# Designing a minibinder against an ant HMG box protein

The target is an HMG box domain-containing protein from Myrmicinae.

Target sequence: MITATWRLLSPINRKQFNPLNFFCTRKFASAQDFTILKSKQNVKKDSIPPKPKKPLNAFILYYNSIRDKLQKEYPHYKPTELSKIASEKWVQIDPTIKQNLQKQFHEQISIYKQKLMDYENSLTNEQKMEIKSLKKGHTLKQNEIKQKLMDLGKPKRPLSAFILFMQSKKNTKNPHESYKDWLNNITNEWKNMTMVNKSKYNAEASDLFKKYKIEMQKWEEEMIQAGHYNIIKSNVKHKLETDK

Starting binder sequence: MDIEDFFELIENLSEDEIANLLLAIVDEGKENAEELGKKFPKDAAEILSMYADMVDSAFEVHKDEIDDEEKKEEIKEKVDEFVDEVEEFKKNN

Modelled complex:
């Protein structure tokens, strides 16, 4: 029923899957706290056999097959420009080729699922308890870090120009229109928008980012002065130590 | 949003922005998967599968541009867990 898909894209679902919320709500963990968690995992890793590797999906298989050719055709393009071109070619690729790559992935995923089951069955009860304990401790620590950064007032990363544009269009969604169709229409409007009309969103995003950089630098300095040295990024810490 | 639109969104992002986007999608997807699956399991499976393919593809294609090895490992672990959770959800529904 169309209404079931529509309810997944309802206001509650839009809030949960809204790209605007993805960019606005992401918290950045400090480098030192990140390092501490990594050290705990490394100490335990040697006693637990490695998990089977996940197979590459069809798009990744395709990208890997053309990556060298794209790099030769566009030697001055950034990796993100190359991957965008690959995604454009993927959407337009011969359906038979796409189906063959999807078939390869499905075959490999079936083998992987069996390997994962065998791996899980091969673990001792002690190993399973150790894995469970590591995951619980890691989750608890990550939640503590998130809350600490919120309580300390860490600045949030600002919205991009495209997301600012999407926010300006949030009230244009027709209630009878699916969220997917609305997103596609807004994305196409942005793609077809003139440089002049994009410039106000690009300018606003640039101004917001400049403010964020200033606020972030000030916040990091305040954290150092307050003795919260362990929650700042290591490269900022290194820079402050070498500013003589 | 399809994979072309997703990679167009990524095109002008810095390495930090790409990493943060991937973490945000995975974290939001994990939090929302159980709620969606309880109410609308087929529709949730399609949407979650689309996001899993997008984040998996973006991470594998751009992992070499993420120079913070600890952040890269966190993203890899979370993306792999998200993909596995989505595949398990599809199997059970």
């Amino acid at each position: 029923m169309i209404t079931a898909t529509w309810r997944l894209l309802s206001p509650i679902n839009r809030k949960q899957f809204n790209p605007l919320n993805f960019f606005c709500t992401r918290k950045f963990a400090s480098a030192q706290d990140f390092t501490i968690l990594k050290s705990k995992q490394n100490v335990k890793k040697d006693s637990i056999p490695p998990k089977p590797k996940k197979p590459l999906n069809a798009f990744i298989l395709y990208y890997n097959s053309i990556r060298d050719k794209l790099q030769k055709e566009y030697p001055h393009y950034k990796p993100t420009e190359l991957s965008k071109i690959a995604s454009e070619k993927w959407v337009q690729i011969d359906p038979t080729i796409k189906q063959n790559l999807q078939k390869q992935f499905h075959e490999q995923i079936s083998i992987y699922k069996q390997k994962l089951m065998d791996y899980e069955n091969s673990l001792t009860n002690e190993q399973k308890m150790e894995i469970k304990s590591l995951k619980k401790g890691h989750t608890l620590k990550q939640n503590e870090i998130k809350q600490k950064l919120m309580d300390l007032g860490k600045p949030k990363r600002p919205l991009s120009a495209f997301i600012l544009f999407m926010q300006s269009k949030k009230n244009t969604k027709n209630p009878h229109e699916s969220y997917k169709d609305w997103l596609n229409n807004i994305t196409n409007e942005w793609k077809n928008m003139t440089m002049v009309n994009k410039s106000k969103y690009n300018a606003e995003a640039s101004d917001l980012f400049k403010k964020y950089k200033i606020e972030m630098q000030k916040w990091e300095e305040e954290m150092i002065q307050a003795g919260h040295y362990n929650i700042i990024k290591s490269n900022v810490k290194h820079k402050l130590e070498t500013d003589k | 949003m399809d994979i072309e639109d997703f990679f167009e969104l990524i095109e002008n992002l810095s390495e930090d922005e790409i990493a943060n986007l991937l973490l945000a999608i995975v974290d939001e997807g994990k939090e929302n998967a159980e709620e969606l699956g309880k109410k609308f399991p087929k529709d949730a499976a399609e949407i979650l599968s689309m996001y899993a393919d997008m984040v998996d593809s973006a991470f594998e294609v751009h992992k070499d541009e993420i120079d913070d090895e600890e952040k890269k490992e966190e993203i890899k672990e979370k993306v792999d867990e998200f993909v596995d959770e989505v595949e398990e959800f599809k199997k059970n529904n």

Every structure here is predicted, and every statement about binding is computed from those structures rather than measured.

## Around the target's Thr80 and Phe34

The first design changes the binder's third helix with H62W, after which the binder is predicted to bind far more loosely. In the starting design, our initial template, His62 rests against the target's Pro79 and Thr80 and hydrogen bonds to its Ser83. With tryptophan there, the binder can no longer be placed with confidence. The site may depend on histidine's particular shape and hydrogen-bonding geometry, which another aromatic ring need not reproduce. The template keeps His62.

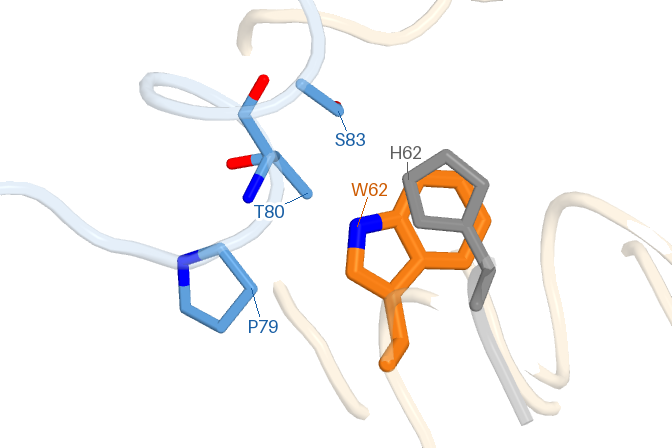
H62W beside target Pro79, Thr80 and Ser83, with the old side chain in gray, the new one in orange and target residues in blue. These views use one predicted model apiece and draw its polar contacts as dashes; the description keeps to bonds found in a majority of the models.

Once I10Q and E70D are made together, the predicted interaction with the target is severely undermined. In the template, binder Ile10 grazes the target's Thr80, and binder Glu70 lies against its Phe34. The new design has no reliable pose. Glutamine makes a hydrophobic position polar, while aspartate keeps the charge but shortens the reach. Either could be responsible, and both are dropped.

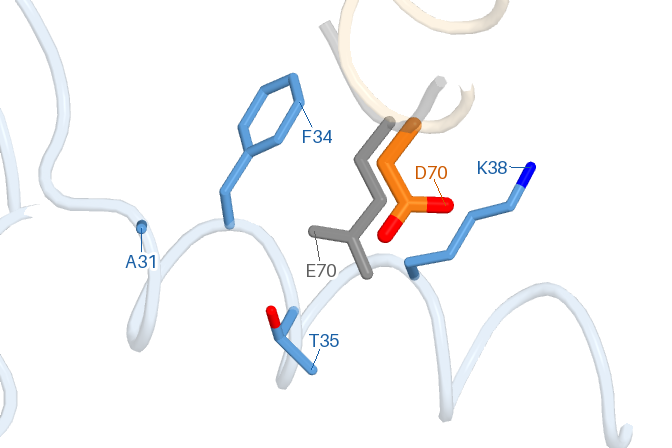
E70D laid onto the template's pose, near target Ala31, Phe34, Thr35 and Lys38.

## The binder's second and fourth helices

In terms of predicted binding, K71V is neither a gain nor a loss relative to the template. Neither lysine nor valine at this position in the binder's fourth helix makes a lasting contact with the target, which fits the flat result. The pose moves, and binder Glu4 comes to rest on the target's Ser87, without any apparent benefit. The template stays as it is.

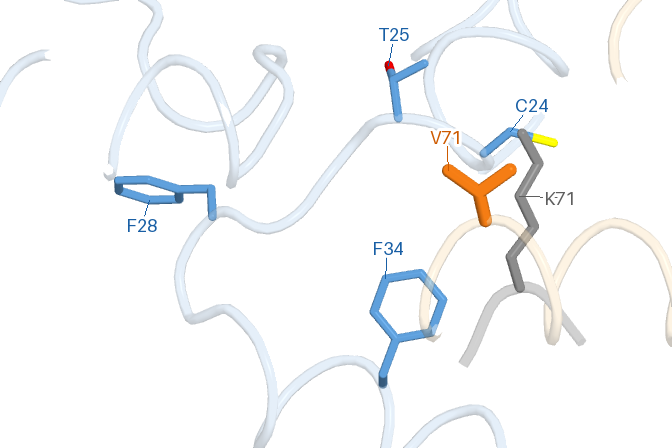
K71V, shown with target Cys24, Thr25, Phe28 and Phe34.

For E28L, in the binder's second helix, the prediction is favorable. Glu28 lies against the target's Phe22, whereas Leu28, in a shifted pose, just brushes its Met166. Leucine is a more natural neighbor for a hydrophobic side chain than a carboxylate is, but so light a touch may not explain the gain. The shift also brings binder Met1 onto target Thr187, binder Ile10 more firmly onto target Thr80, and binder Asp16 onto target Phe209. The benefit may therefore come from how the whole binder settles. This design becomes the template.

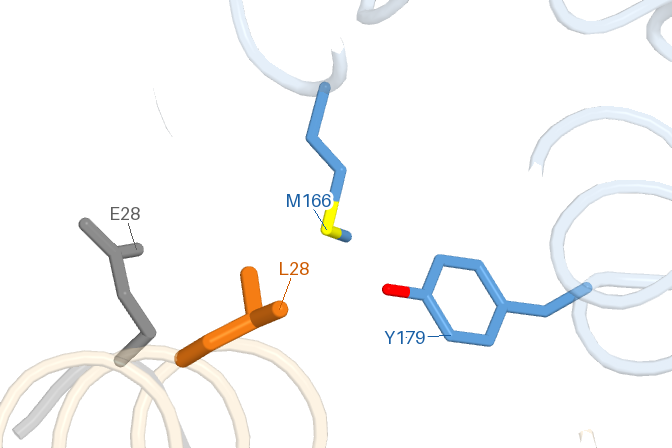
E28L near target Met166 and Tyr179, with the previous binder laid onto the new pose.

After E85K, the binder is predicted to bind more tightly. Position 85, in its fourth helix, has no steady contact with the target as either glutamate or lysine, so the contacts do not explain the result, although the pose does shift. The binder is very acidic, and one possibility is that a lysine eases repulsion among its own side chains. E85K joins E28L in the template.

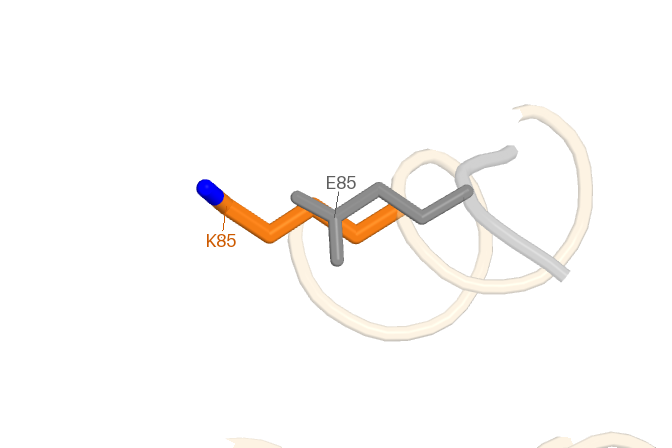
E85K, with no target residue near enough to be drawn.

## Around the target's Lys180 and Arg157

Once E46K is made, the modelled interaction with the target is undermined. Glu46, in the binder's third helix, lies along the target's Lys180 and forms a salt bridge with it. Lys46 holds no steady contact, presumably because an attractive pair has become two positive charges. The pose shifts and binder Glu4 picks up packing against target Val91, but that does not make up the difference. The same glutamate-to-lysine swap that helps at position 85 is costly where the acid has a partner, and Glu46 stays.

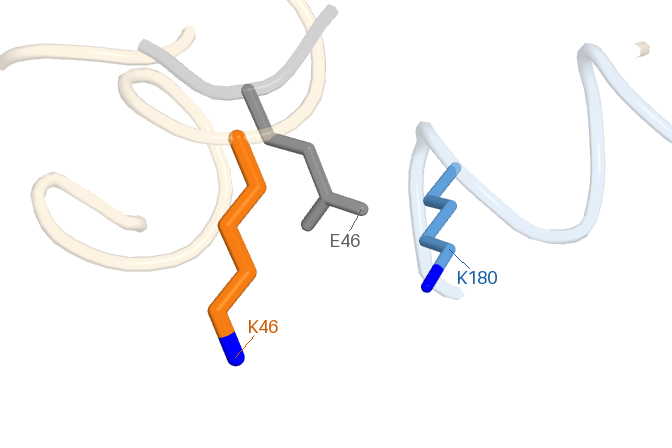
E46K next to target Lys180.

The next design pairs A24D with K71V, and in terms of predicted binding it is an improvement over the template. Binder Ala24 only grazes the target's Ile163. Asp24 packs against that residue, forms a salt bridge with target Arg157, and hydrogen bonds to both the side chain and the backbone of target Ser160. A short carboxylate suits such a loop, which offers a positive charge and hydrogen-bond donors close together.

Meanwhile binder Lys71, which in the current template sits near the like-charged Arg157, becomes a valine that brushes target Lys233. The pose shifts, adding a backbone hydrogen bond between binder Asn20 and Arg157, packing of binder Asn32 on target Tyr179, and a hydrogen bond from binder Glu77 to target His138.

It is tempting to credit A24D, since K71V alone made no difference earlier. That was on a different template, though, where Lys71 had no such clash of charges to relieve. The gain belongs to the pair, and both changes are carried forward.

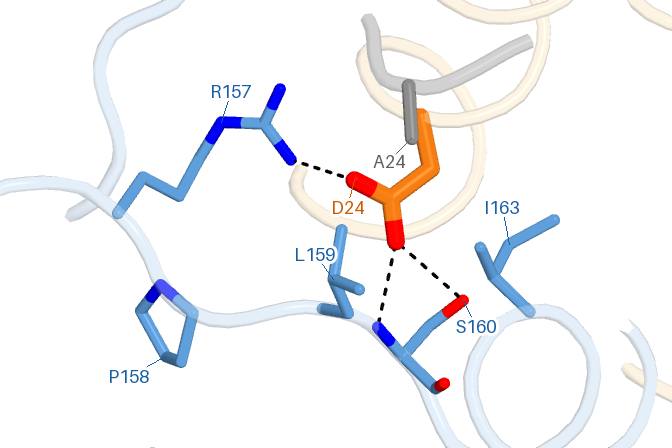
A24D with target Arg157, Pro158, Leu159, Ser160 and Ile163.

## The binder's first loop and helices two and four

For I18V, the prediction is no effect on binding. Isoleucine and valine at this spot in the binder's second helix both make only glancing contact with the target's Thr80, so the missing carbon seems to matter little. Elsewhere, binder Val71 settles more closely against target Lys233. The template keeps Ile18.

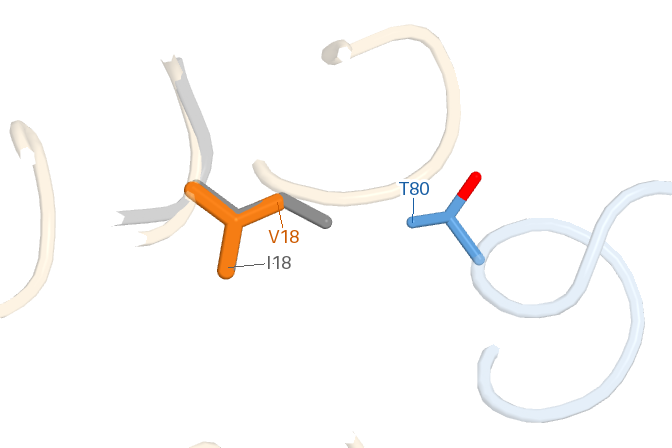
I18V beside target Thr80.

After V71A, the binder is expected to bind as before. Its Val71 only skims the target's Lys233, and alanine does the same. This suggests that valine's branched side chain adds little of its own, and that any contribution from K71V came from removing the lysine. Val71 remains in the template.

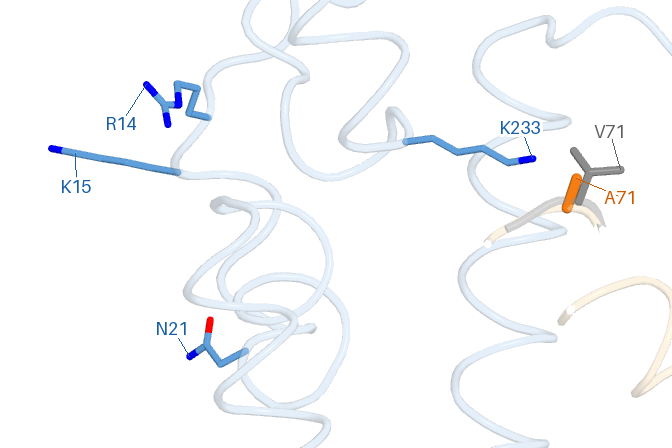
V71A, shown with target Arg14, Lys15, Asn21 and Lys233.

Once V26I is made, the predicted interaction with the target is strengthened. Neither side chain at this position in the binder's second helix touches the target consistently. The shifted pose even loses the packing of binder Asn20 on target Arg157 and the hydrogen bond between binder Glu77 and target His138, so the contacts offer no explanation. Perhaps the larger isoleucine fills the binder's interior better and adjusts how the helix is presented. V26I goes into the template.

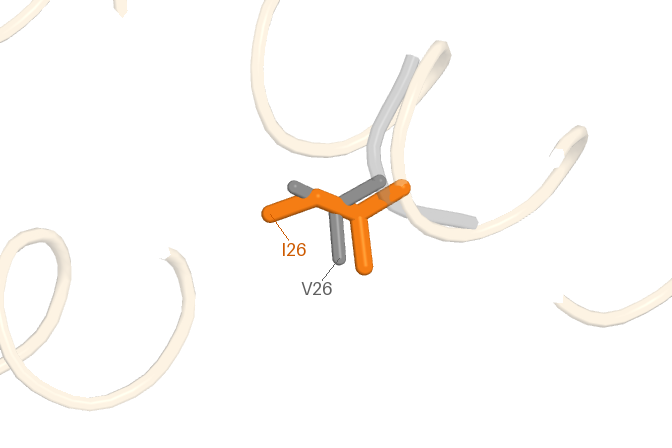
V26I, with no target residue within drawing range.

In terms of predicted binding, L13M is a step backward from the template. Residue 13 lies in the loop after the binder's first helix, and it just reaches the target's Thr80 as either leucine or methionine. The differences appear along that helix as the pose shifts. Binder Asp5 trades its packing on target Lys191 for Thr187, binder Glu8 loses a salt bridge to target Lys198, and binder Ile10 slips off Thr80.

In return, binder Met1 gains a backbone hydrogen bond with target Asn184, and binder Glu11 a salt bridge with target Lys84. The exchange appears to be a poor one, and leucine may hold the helix in place better than the more flexible methionine. Leu13 stays.

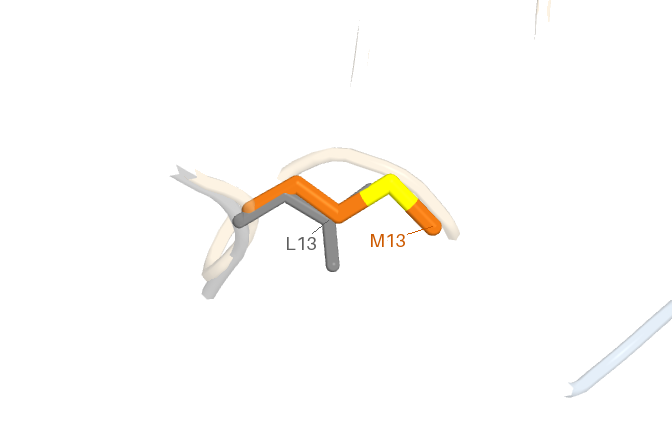
L13M, with no target residue close enough to appear.

For D84N, the prediction is no effect on binding. Asp84, in the binder's fourth helix, forms a salt bridge with the target's Lys54, while the neutral asparagine hardly reaches it. This bridge seems dispensable, perhaps because water competes well for exposed charges. A salt bridge in a model is evidently no guarantee that the pair matters. The template keeps Asp84.

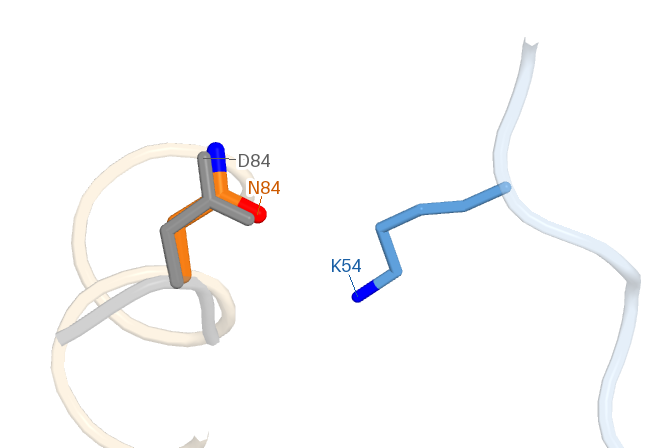
D84N beside target Lys54.

## The target's Ser83 and Lys180 surfaces

After F7D and E74W together, the binder is predicted to bind far more loosely. Phe7, in its first helix, packs against the target's Phe59, Ser83 and Ser87, while binder Glu74 has no steady contact. The new design adopts a different pose, with Asp7 grazing target Ile36 and Leu37, and Trp74 lying on target Leu183 and Thr187.

Replacing a well-packed ring with a small charged group could remove an anchor, and a new exposed tryptophan could draw the binder into another orientation. This design cannot separate the two effects, and neither change is kept.

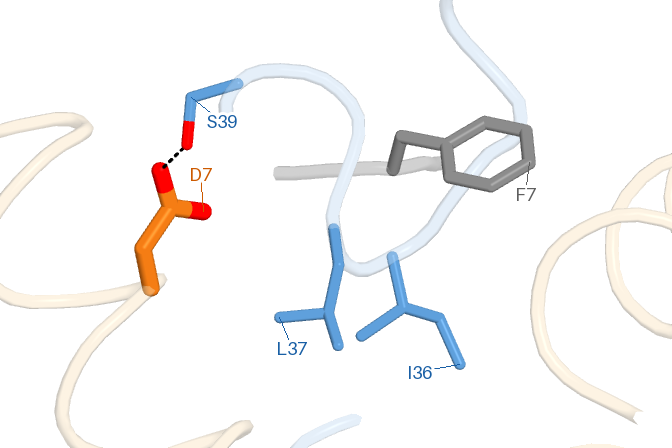
F7D near target Ile36, Leu37 and Ser39, with the previous binder laid onto the new pose.

Once H62T is made, the predicted interaction with the target is badly undermined. Binder Thr62 still touches the target's Thr80, but it lacks histidine's packing on Pro79 and hydrogen bond to Ser83. As the pose shifts, binder Met1 leaves target Thr187 and binder Glu4 leaves target Ser87. New contacts, such as binder Leu21 on target Ser160, do not compensate.

Both a larger and a smaller side chain have now fared much worse here. That suggests histidine has the right combination of reach, shape and polarity, and it stays in the template.

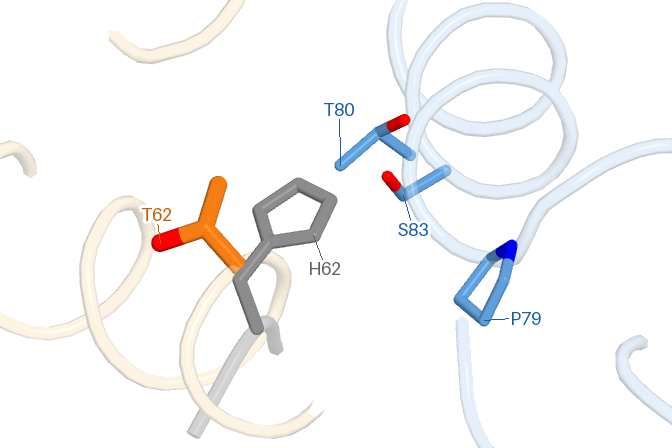
H62T with target Pro79, Thr80 and Ser83.

In terms of predicted binding, I47K is neither a gain nor a loss relative to the template. Ile47, in the binder's third helix, packs on the target's Tyr179 and Lys180. Lys47 instead lies against target Leu183 and hydrogen bonds to Asn184, as lysine's hydrocarbon stem and polar tip allow. In the shifted pose, binder Leu28 gains packing on target Phe162 and Ile163, while binder Met1, Glu4 and Leu9 each give up some of theirs. These exchanges appear to cancel, and the template keeps Ile47.

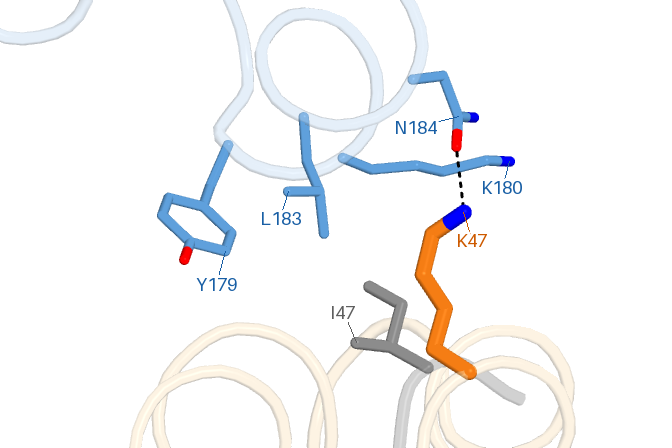
I47K among target Tyr179, Lys180, Leu183 and Asn184.

For E73Q, the prediction is no effect on binding. Neither glutamate nor glutamine at this position in the binder's fourth helix engages the target steadily. Binder Met1 gains a backbone hydrogen bond with target Asn184, and binder Asp5 loses its packing on target Lys191, with no net consequence. The change is not kept.

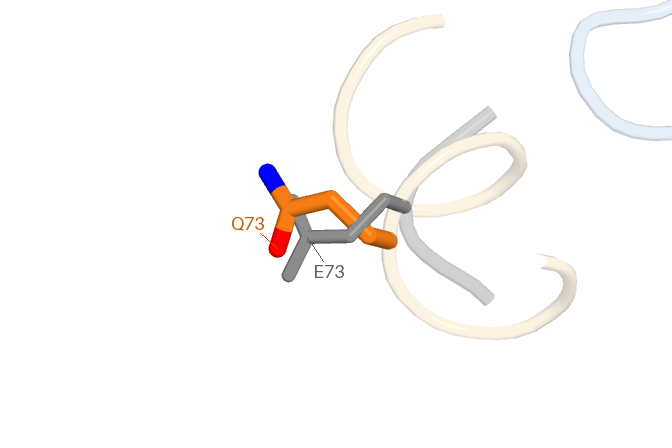
E73Q, with no target residue near enough to be shown.

## The whole interface

The best design overall carries A24D, V26I, E28L, K71V and E85K. It is predicted to bind far better than the starting design, and its interface is modelled with confidence.

Final binder sequence: MDIEDFFELIENLSEDEIANLLLDIIDLGKENAEELGKKFPKDAAEILSMYADMVDSAFEVHKDEIDDEEVKEEIKEKVDEFVDKVEEFKKNN

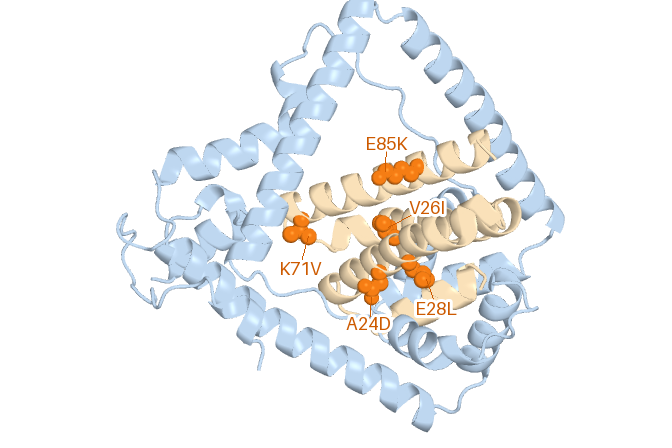
The final complex, with the target in pale blue, the binder in pale orange and the side chains that differ from the start as orange spheres.

The predictions favor a histidine at binder position 62, fitted against the target's Pro79, Thr80 and Ser83. Nearby, they favor keeping the binder's aromatic Phe7 on target Phe59, Ser83 and Ser87, and its hydrophobic Ile10 on target Thr80, though these two were changed only alongside other residues.

They also favor acids that meet particular positive charges on the target: Glu46 opposite Lys180, and Asp24 opposite Arg157 and Ser160, the latter tested only together with the removal of the binder's Lys71. Leucine is preferred to glutamate at binder position 28, beside target Met166. Ile26, Lys85 and Leu13 are favored too, apparently through indirect effects. Binder positions 18, 47, 73 and 84 tolerate the substitutions tried, and position 71 takes valine or alanine equally well.

The models argue against making residue 62 bulkier or smaller, placing a positive charge at position 46 opposite the target's Lys180, and putting methionine at position 13. They also disfavor both designs in which a hydrophobic contact on the binder's first helix becomes polar or charged.